Mutations in a nanobody designed against an EthD domain-containing protein

The target is an EthD domain-containing protein: MKDYCFVVFTKPVAGQDAEYNRWYDTRHVPDVLAVPGFVSARRYAADVEGGRQYLALYGMKADDPEAVLADLSARAGTERMPMSPALDNESISAVLYEALEPLEAASE

The starting nanobody, numbered sequentially along its chain, is: QWQLVESGGGLVQAGGSLRLSCTASGFTVVIDRMGWYRQTAGNEREWVAFINLFGFIKYADSVKGRFTISRDNAKNTVYLQMNSLKPEDTAVYYCAAKYTLSSEPGRTELYWGQGTPVTVSS

Predicted starting complex, target first:
């Protein structure tokens, strides 16, 4: 079993930031964390050229991270993980990172 | 090696149906969406349909109501069911996978299959 970080950039549909963030925080993040293998989530935002950019970092512990992502993909768009019309579905950029050994002492 | 393998193209009479498939293999990156484009001689590739990582599906207006995209999550395969085919649907159909550039997080590019020819005769 290894640790991973699933790194996701998305944007709201222009002018729909409030609904996008409400859905993301109150429904989407909990639904992602319900997928076995995901163990944590934190969202960030930055002002960049062209507007505000949003980032989600999901912690994952898995033997087979591809299976975890397949499960996520199978749930998304269903009643288990409804998607918002405020999400710009053409903006999605996702990368899976494998955790490297810490350079400092582990927190435990 | 990254591969997109298309199949299911061929010759069909107008009004008929074909089902295209595209299997992704060997990808070392997350695929943000998969979809289909088509190209007629002398023209640019035209987008047809996609399904993204989160199950969102979109169709070009010219095929909406006649074509259906679907995905088999276990097989990394997407399908394009093409019904009520018209001679205007004659083209080479390309599978495409969109992925995130490692050198520019938040930027994406398309990876293309080889294409499968579809001919719709009157």
């Amino acid at each position: 079993m290894k640790d991973y970080c699933f790194v996701v950039f998305t944007k709201p549909v222009a002018g729909q930031d409030a609904e996008y963030n409400r859905w993301y925080d109150t429904r989407h993040v909990p639904d992602v964390l319900a997928v076995p293998g995901f163990v944590s989530a934190r969202r960030y935002a930055a002002d960049v050229e062209g507007g505000r950019q949003y980032l989600a970092l999901y912690g994952m512990k898995a033997d087979d991270p591809e299976a975890v992502l397949a499960d996520l993909s199978a749930r998304a768009g269903t009643e288990r993980m409804p998607m918002s019309p405020a999400l710009d579905n053409e903006s999605i950029s996702a990368v899976l990172y494998e955790a490297l050994e810490p350079l400092e002492a582990a927190s435990e | 090696q990254w591969q997109l393998v298309e199949s299911g193209g061929g010759l069909v009479q107008a009004g008929g149906s074909l089902r295209l498939s595209c299997t992704a293999s060997g990808f070392t990156v997350v695929i943000d969406r998969m979809g289909w484009y088509r190209q007629t001689a002398g023209n640019e590739r035209e987008w047809v349909a996609f399904i993204n990582l989160f199950g969102f599906i979109k169709y070009a207006d010219s095929v909406k109501g006649r074509f259906t995209i679907s995905r088999d999550n276990a097989k990394n395969t997407v399908y394009l069911q093409m019904n009520s085919l018209k001679p205007e649907d004659t083209a080479v159909y390309y599978c495409a996978a969109k992925y995130t550039l490692s050198s520019e997080p938040g930027r994406t590019e398309l990876y293309w299959g080889q294409g499968t020819p579809v001919t719709v005769s009157s």

All structures and outcomes described here are predictions from a structural model, plausible but not verified by measurement.

Design 1. Gly106Ile, in the binder's CDR3, is predicted to underperform the starting design. The backbone of Gly106 hydrogen bonds to Ser93 on a target strand, whereas the variant has no reliable bound position. A branched side chain may crowd this close approach or restrict the loop's shape. The starting sequence remains the working design.

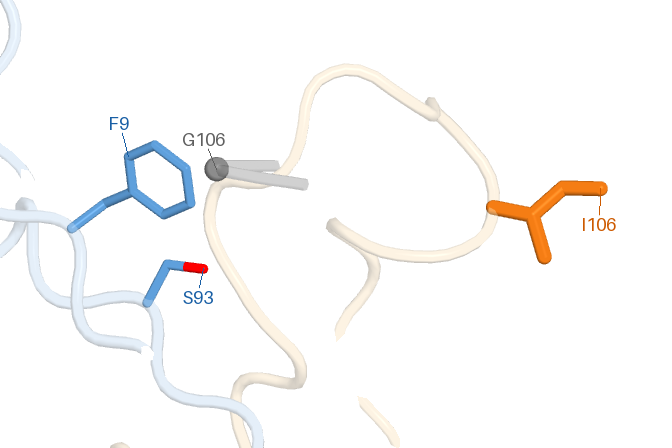
Gly106Ile laid onto the earlier design's pose near target Phe9 and Ser93, with the old residue gray, the new side chain orange and target residues blue. Here and below, any dashes link polar atoms that lie close in one sampled model; the text counts only contacts that most of the models share.

Design 2. The Arg33Gly variant's predicted affinity is about unchanged. Arg33, in CDR1, only grazes target Glu90, and glycine makes no lasting contact. Binder Phe50 stops resting against Glu90, while binder Lys98 gains a hydrogen bond to that residue's backbone. The arginine appears dispensable, but the mutation is not kept.

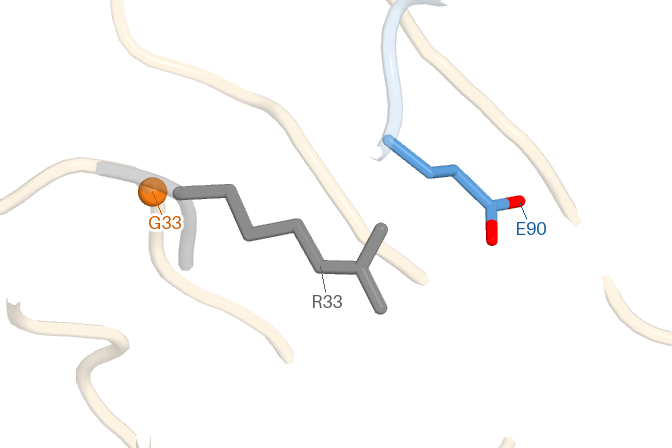
Arg33Gly beside target Glu90.

Design 3. The model suggests that Thr100Leu, in CDR3, lowers affinity. Threonine hydrogen bonds to target Ser93 and the Ala94 backbone while lying against Val95. The leucine variant cannot be placed with confidence, plausibly because it lacks a hydroxyl to pair with the strand's polar groups. Thr100 stays.

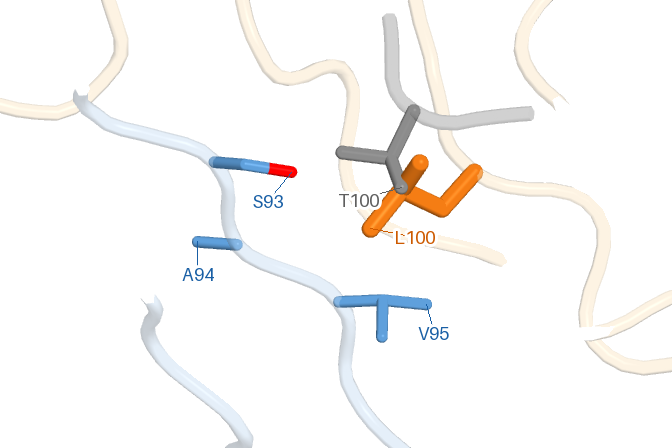
Thr100Leu with target Ser93, Ala94 and Val95.

Design 4. With Phe50Ser, in CDR2, the interface is predicted to bind worse. The ring lies against target Glu90, and without it no dependable complex emerges. Since design 2 loses that contact harmlessly, the ring may matter more for supporting the binder's own structure. Phe50 is retained.

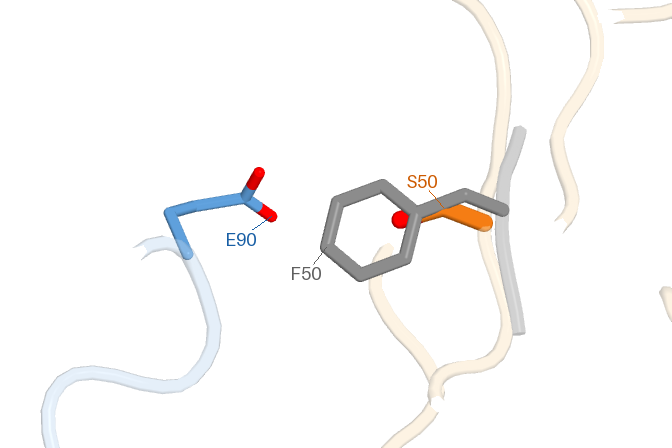
Phe50Ser beside target Glu90.

Design 5. After Asp32Asn, in CDR1, the binder is expected to bind about as before. The similarly sized amide preserves contact with target Ser93 and the hydrogen bond to the Ala94 backbone, so the negative charge seems unnecessary. Packing against Ala94 appears, while binder Pro105 loses contact with target Phe9. The working design is unchanged.

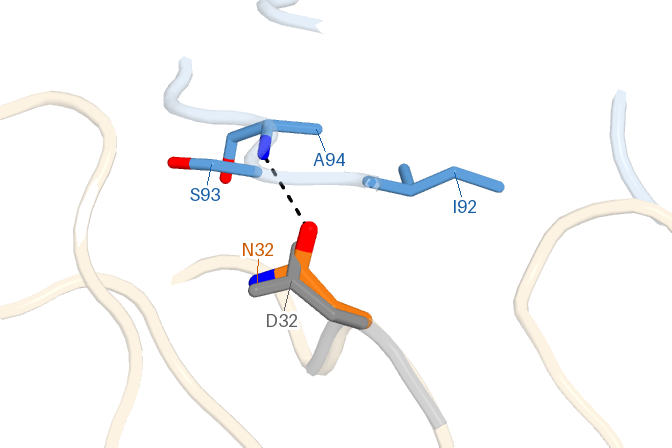
Asp32Asn with target Ile92, Ser93 and Ala94.

Design 6. Phe54Met, in CDR2, is predicted to perform like the working design. Methionine keeps the ring's contacts with target Ala76, Met83 and Ile92, though not with His28. This largely nonpolar patch apparently accepts a flexible hydrophobic chain as readily as an aromatic one. Phe54 stays.

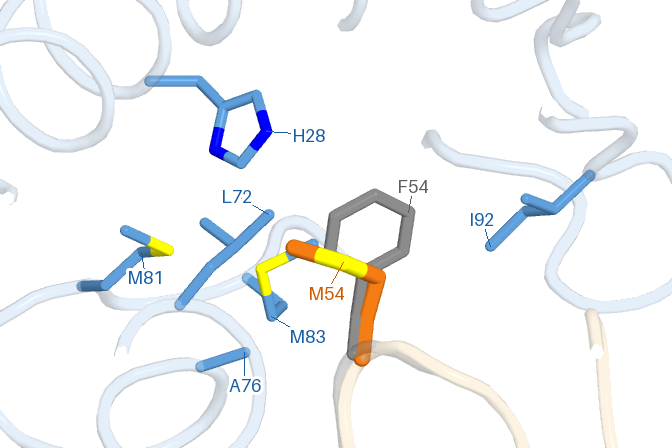
Phe54Met among target His28, Leu72, Ala76, Met81, Met83 and Ile92.

Design 7. The Gly55Asn variant's predicted affinity increases. Glycine at this CDR2 position hardly reaches target Ala76, but asparagine hydrogen bonds to the backbones of Ser73 and Ala76, where a target helix gives way to a loop. Helix ends often expose unpaired backbone groups, which probably suits a short amide. This becomes the working design.

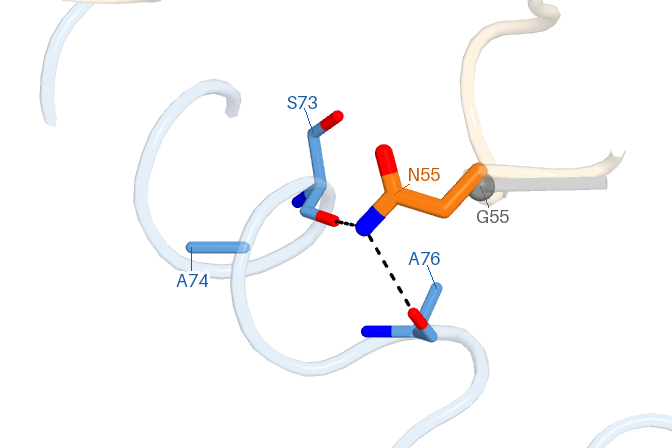
Gly55Asn with target Ser73, Ala74 and Ala76.

Design 8. The model suggests that Asn52Tyr, in CDR2, leaves affinity far lower than before. Asn52 hydrogen bonds to the backbone of target Asn89, and the tyrosine variant finds no convincing fit. The ring is probably too large for a site where a short amide reaches the main chain. Asn52 is retained.

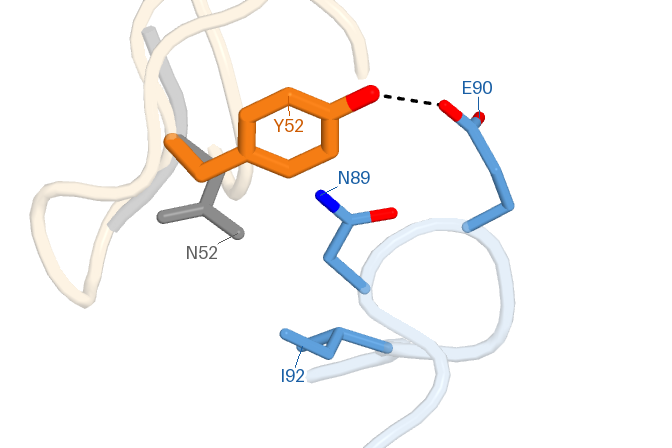
Asn52Tyr with target Asn89, Glu90 and Ile92.

Design 9. For the Leu53Asn variant, modelled binding is far worse. This CDR2 residue keeps its backbone hydrogen bond to target Ser73. However, binder Val30 loses target Val95, binder Phe54 loses target Leu72, and binder Asn52 loses its bond to the target Asn89 backbone. Leucine's nonpolar bulk may hold the surrounding loops in position, and it stays.

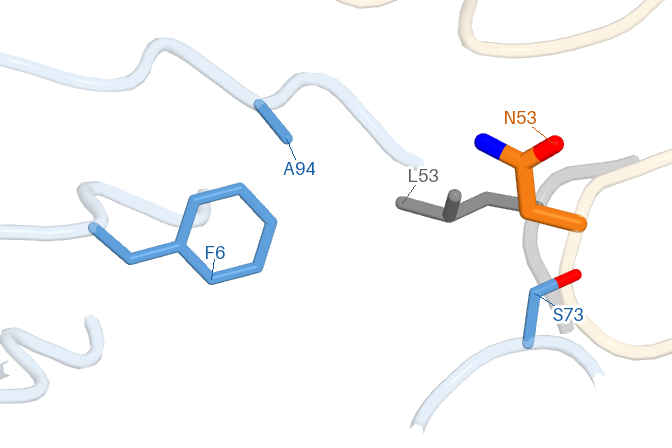
Leu53Asn with target Phe6, Ser73 and Ala94.

Design 10. After Thr100Trp, the binder is predicted to bind more loosely. Tryptophan spreads over target Val7, Phe9, Ser93, Ala94 and Val95 but gives up threonine's hydrogen bonds. Binder Arg33 gains a bond to the target Glu90 backbone and binder Leu53 meets target Phe6, while binder Pro105 leaves Phe9. Together with design 3, this suggests that nonpolar bulk cannot replace the polar pairing. Thr100 stays.

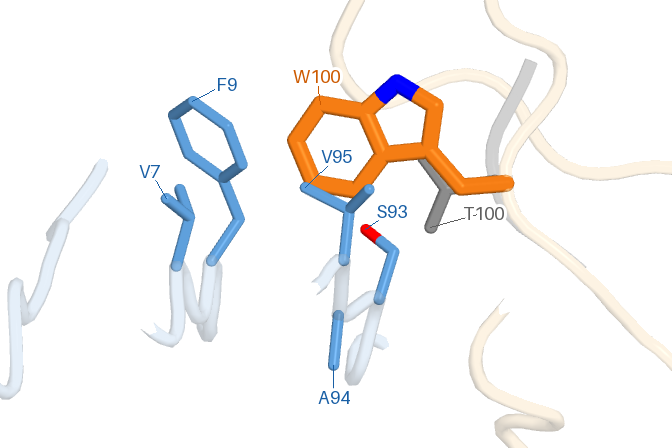
Thr100Trp with target Val7, Phe9, Ser93, Ala94 and Val95.

Design 11. Phe50Pro with Asn52Gly, both in CDR2, is predicted to fall far short of the working design. The original residues touch target Glu90 and bond to the Asn89 backbone, respectively, and the variant has no well-defined binding mode. Proline and glycine could each disturb the loop's shape, but their effects cannot be separated. Neither is kept.

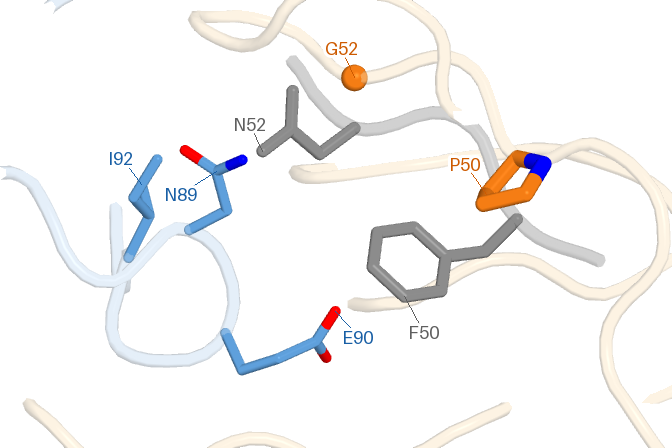
Phe50Pro and Asn52Gly with target Asn89, Glu90 and Ile92.

Design 12. The Phe56Tyr variant's computed affinity rises. Either ring at this CDR2 position rests against target Asn89, and the added hydroxyl shows no hydrogen bond to the target. In CDR3, the Ser102 backbone gains a bond to target Tyr97, while Thr108 loses contact with target Ser93. The local contacts do not explain the gain. Tyr56 joins the working design.

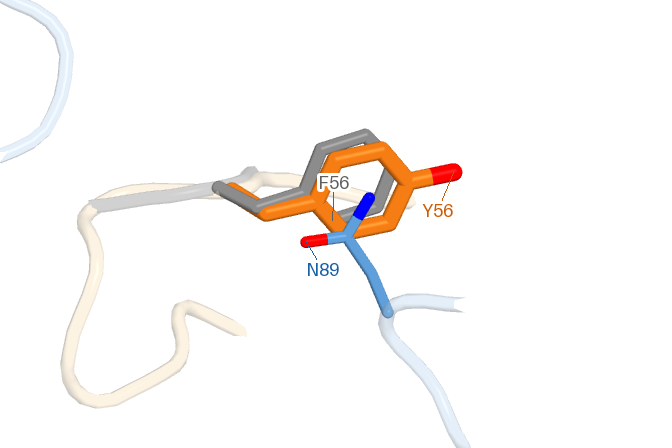
Phe56Tyr beside target Asn89.

Design 13. The model suggests that Leu53Thr with Tyr56Lys greatly lowers affinity. In the working design, these CDR2 positions supply a backbone bond to target Ser73 and packing against target Asn89; the variant's placement is uncertain. Losing leucine's bulk, exchanging a ring for a flexible charged chain, or both could be responsible. The pair is dropped.

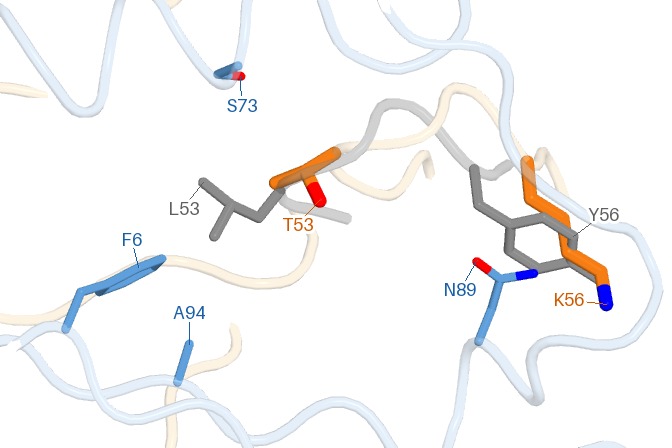
Leu53Thr and Tyr56Lys with target Phe6, Ser73, Asn89 and Ala94.

Design 14. With Leu53Tyr in CDR2 and Gly106Trp in CDR3, the interface is expected to bind far worse. The original residues bond through their backbones to target Ser73 and Ser93, respectively, and the variant yields no trustworthy complex. Large rings may obstruct such close approaches, although neither mutation is tested alone. Both are discarded.

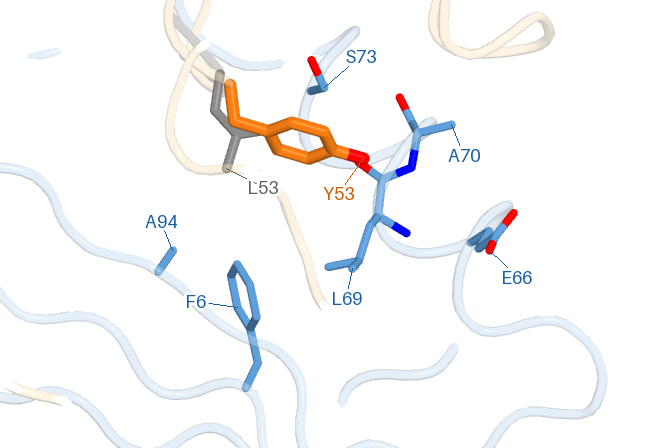
Leu53Tyr among target Phe6, Glu66, Leu69, Ala70, Ser73 and Ala94.

Design 15. After Asp32Asn in CDR1 and Ser102Pro in CDR3, the binder is predicted to bind tighter. Asn32 keeps aspartate's contacts and adds packing against target Ala94. Pro102 keeps the backbone bond to target Tyr97 and adds contact with target Val95. Binder Asn52 also gains a hydrogen bond to target Asn89, and binder Thr108 returns to target Ser93. Asp32Asn alone is neutral in design 5, which points toward proline, perhaps through loop stiffening, but the background differs and the mutations may cooperate. Both enter the working design.

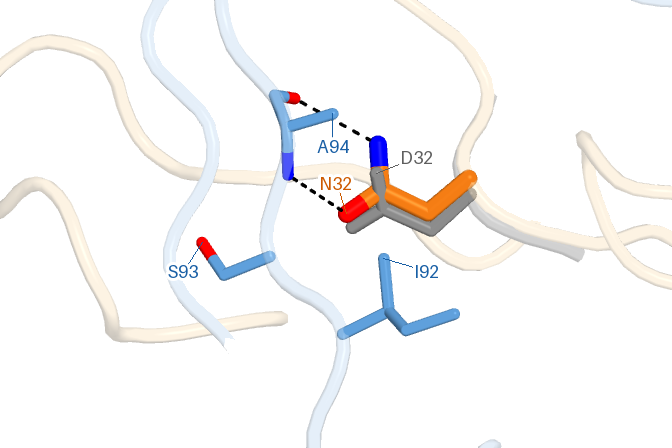
Asp32Asn with target Ile92, Ser93 and Ala94.

Design 16. Asn55Trp, in CDR2, is predicted to underperform the working design by a wide margin. Tryptophan presses against target Ser73 and hydrogen bonds to its backbone and side chain, but loses the bond to Ala76. In CDR3, Pro102 gains packing against target Tyr97 as Pro105 loses it, and Thr100 loses its bond to target Ala94. The large ring may shift the whole binder. Asn55 stays.

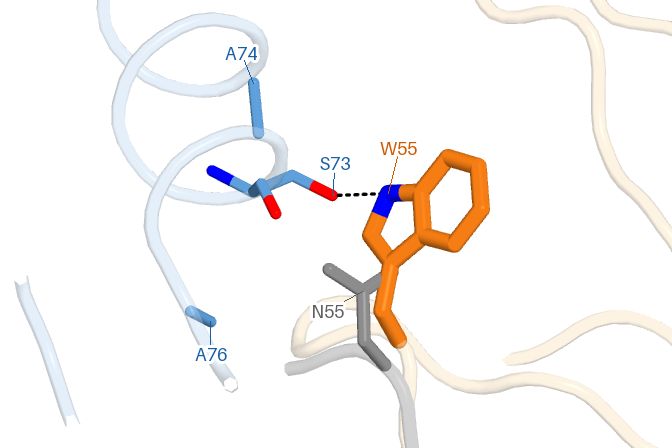
Asn55Trp with target Ser73, Ala74 and Ala76.

Design 17. The Pro102Phe variant's predicted affinity decreases. Proline contacts target Val95 and bonds through its backbone to target Tyr97, whereas phenylalanine only brushes Tyr97. Binder Pro105 also loses Tyr97, suggesting that the compact, constrained proline positions this stretch of CDR3. Pro102 is retained.

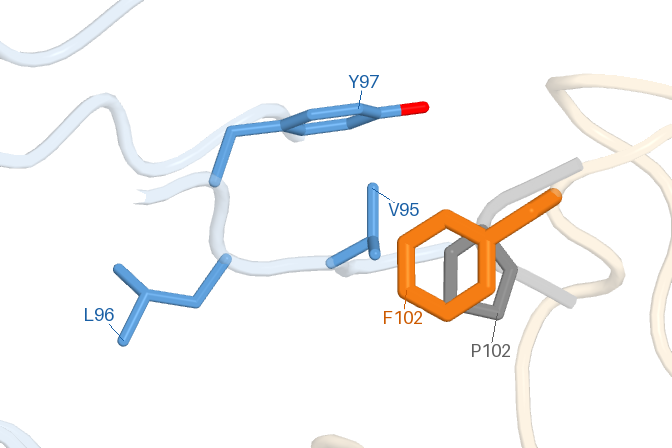
Pro102Phe with target Val95, Leu96 and Tyr97.

The best design overall is design 15, which carries Asp32Asn, Gly55Asn, Phe56Tyr and Ser102Pro and is predicted to bind far better than the starting nanobody, in a confidently modelled complex.

Its sequence is: QWQLVESGGGLVQAGGSLRLSCTASGFTVVINRMGWYRQTAGNEREWVAFINLFNYIKYADSVKGRFTISRDNAKNTVYLQMNSLKPEDTAVYYCAAKYTLPSEPGRTELYWGQGTPVTVSS

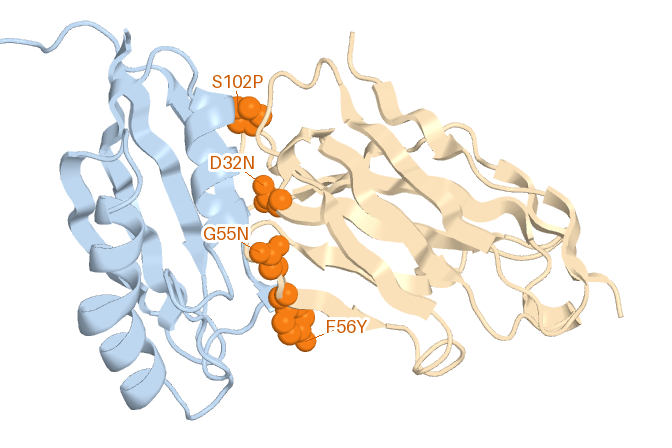
The final complex, with the target pale blue, the binder pale orange and the side chains that differ from the start as orange spheres.

Along the target strand from Ser93 to Tyr97, the predictions favor compact binder residues that hydrogen bond at close range. These are asparagine or aspartate at 32, threonine at 100, proline at 102 and glycine at 106. Binder Val30 and Pro105 add nonpolar packing, although neither is varied here.

In CDR2, the predictions favor short amides at 52 and 55, which reach target Asn89 and the backbones of target Ser73 and Ala76. They also favor leucine at binder position 53, a hydrophobic phenylalanine or methionine at 54, tyrosine at 56, and keeping phenylalanine at 50. A salt bridge from binder Lys58 to target Glu90 and a hydrogen bond from framework Arg71 to target Ser73 are present at both start and finish, though their importance is untested.

The changes to avoid are large rings at binder positions 52, 55, 100 and 102, bulk at 106, a small polar residue at 50 or 53, and loss of the hydroxyl at 100. At positions 55 and 100 especially, predicted binding gains more from a small side chain with well-placed hydrogen bonds than from a large one that adds packing.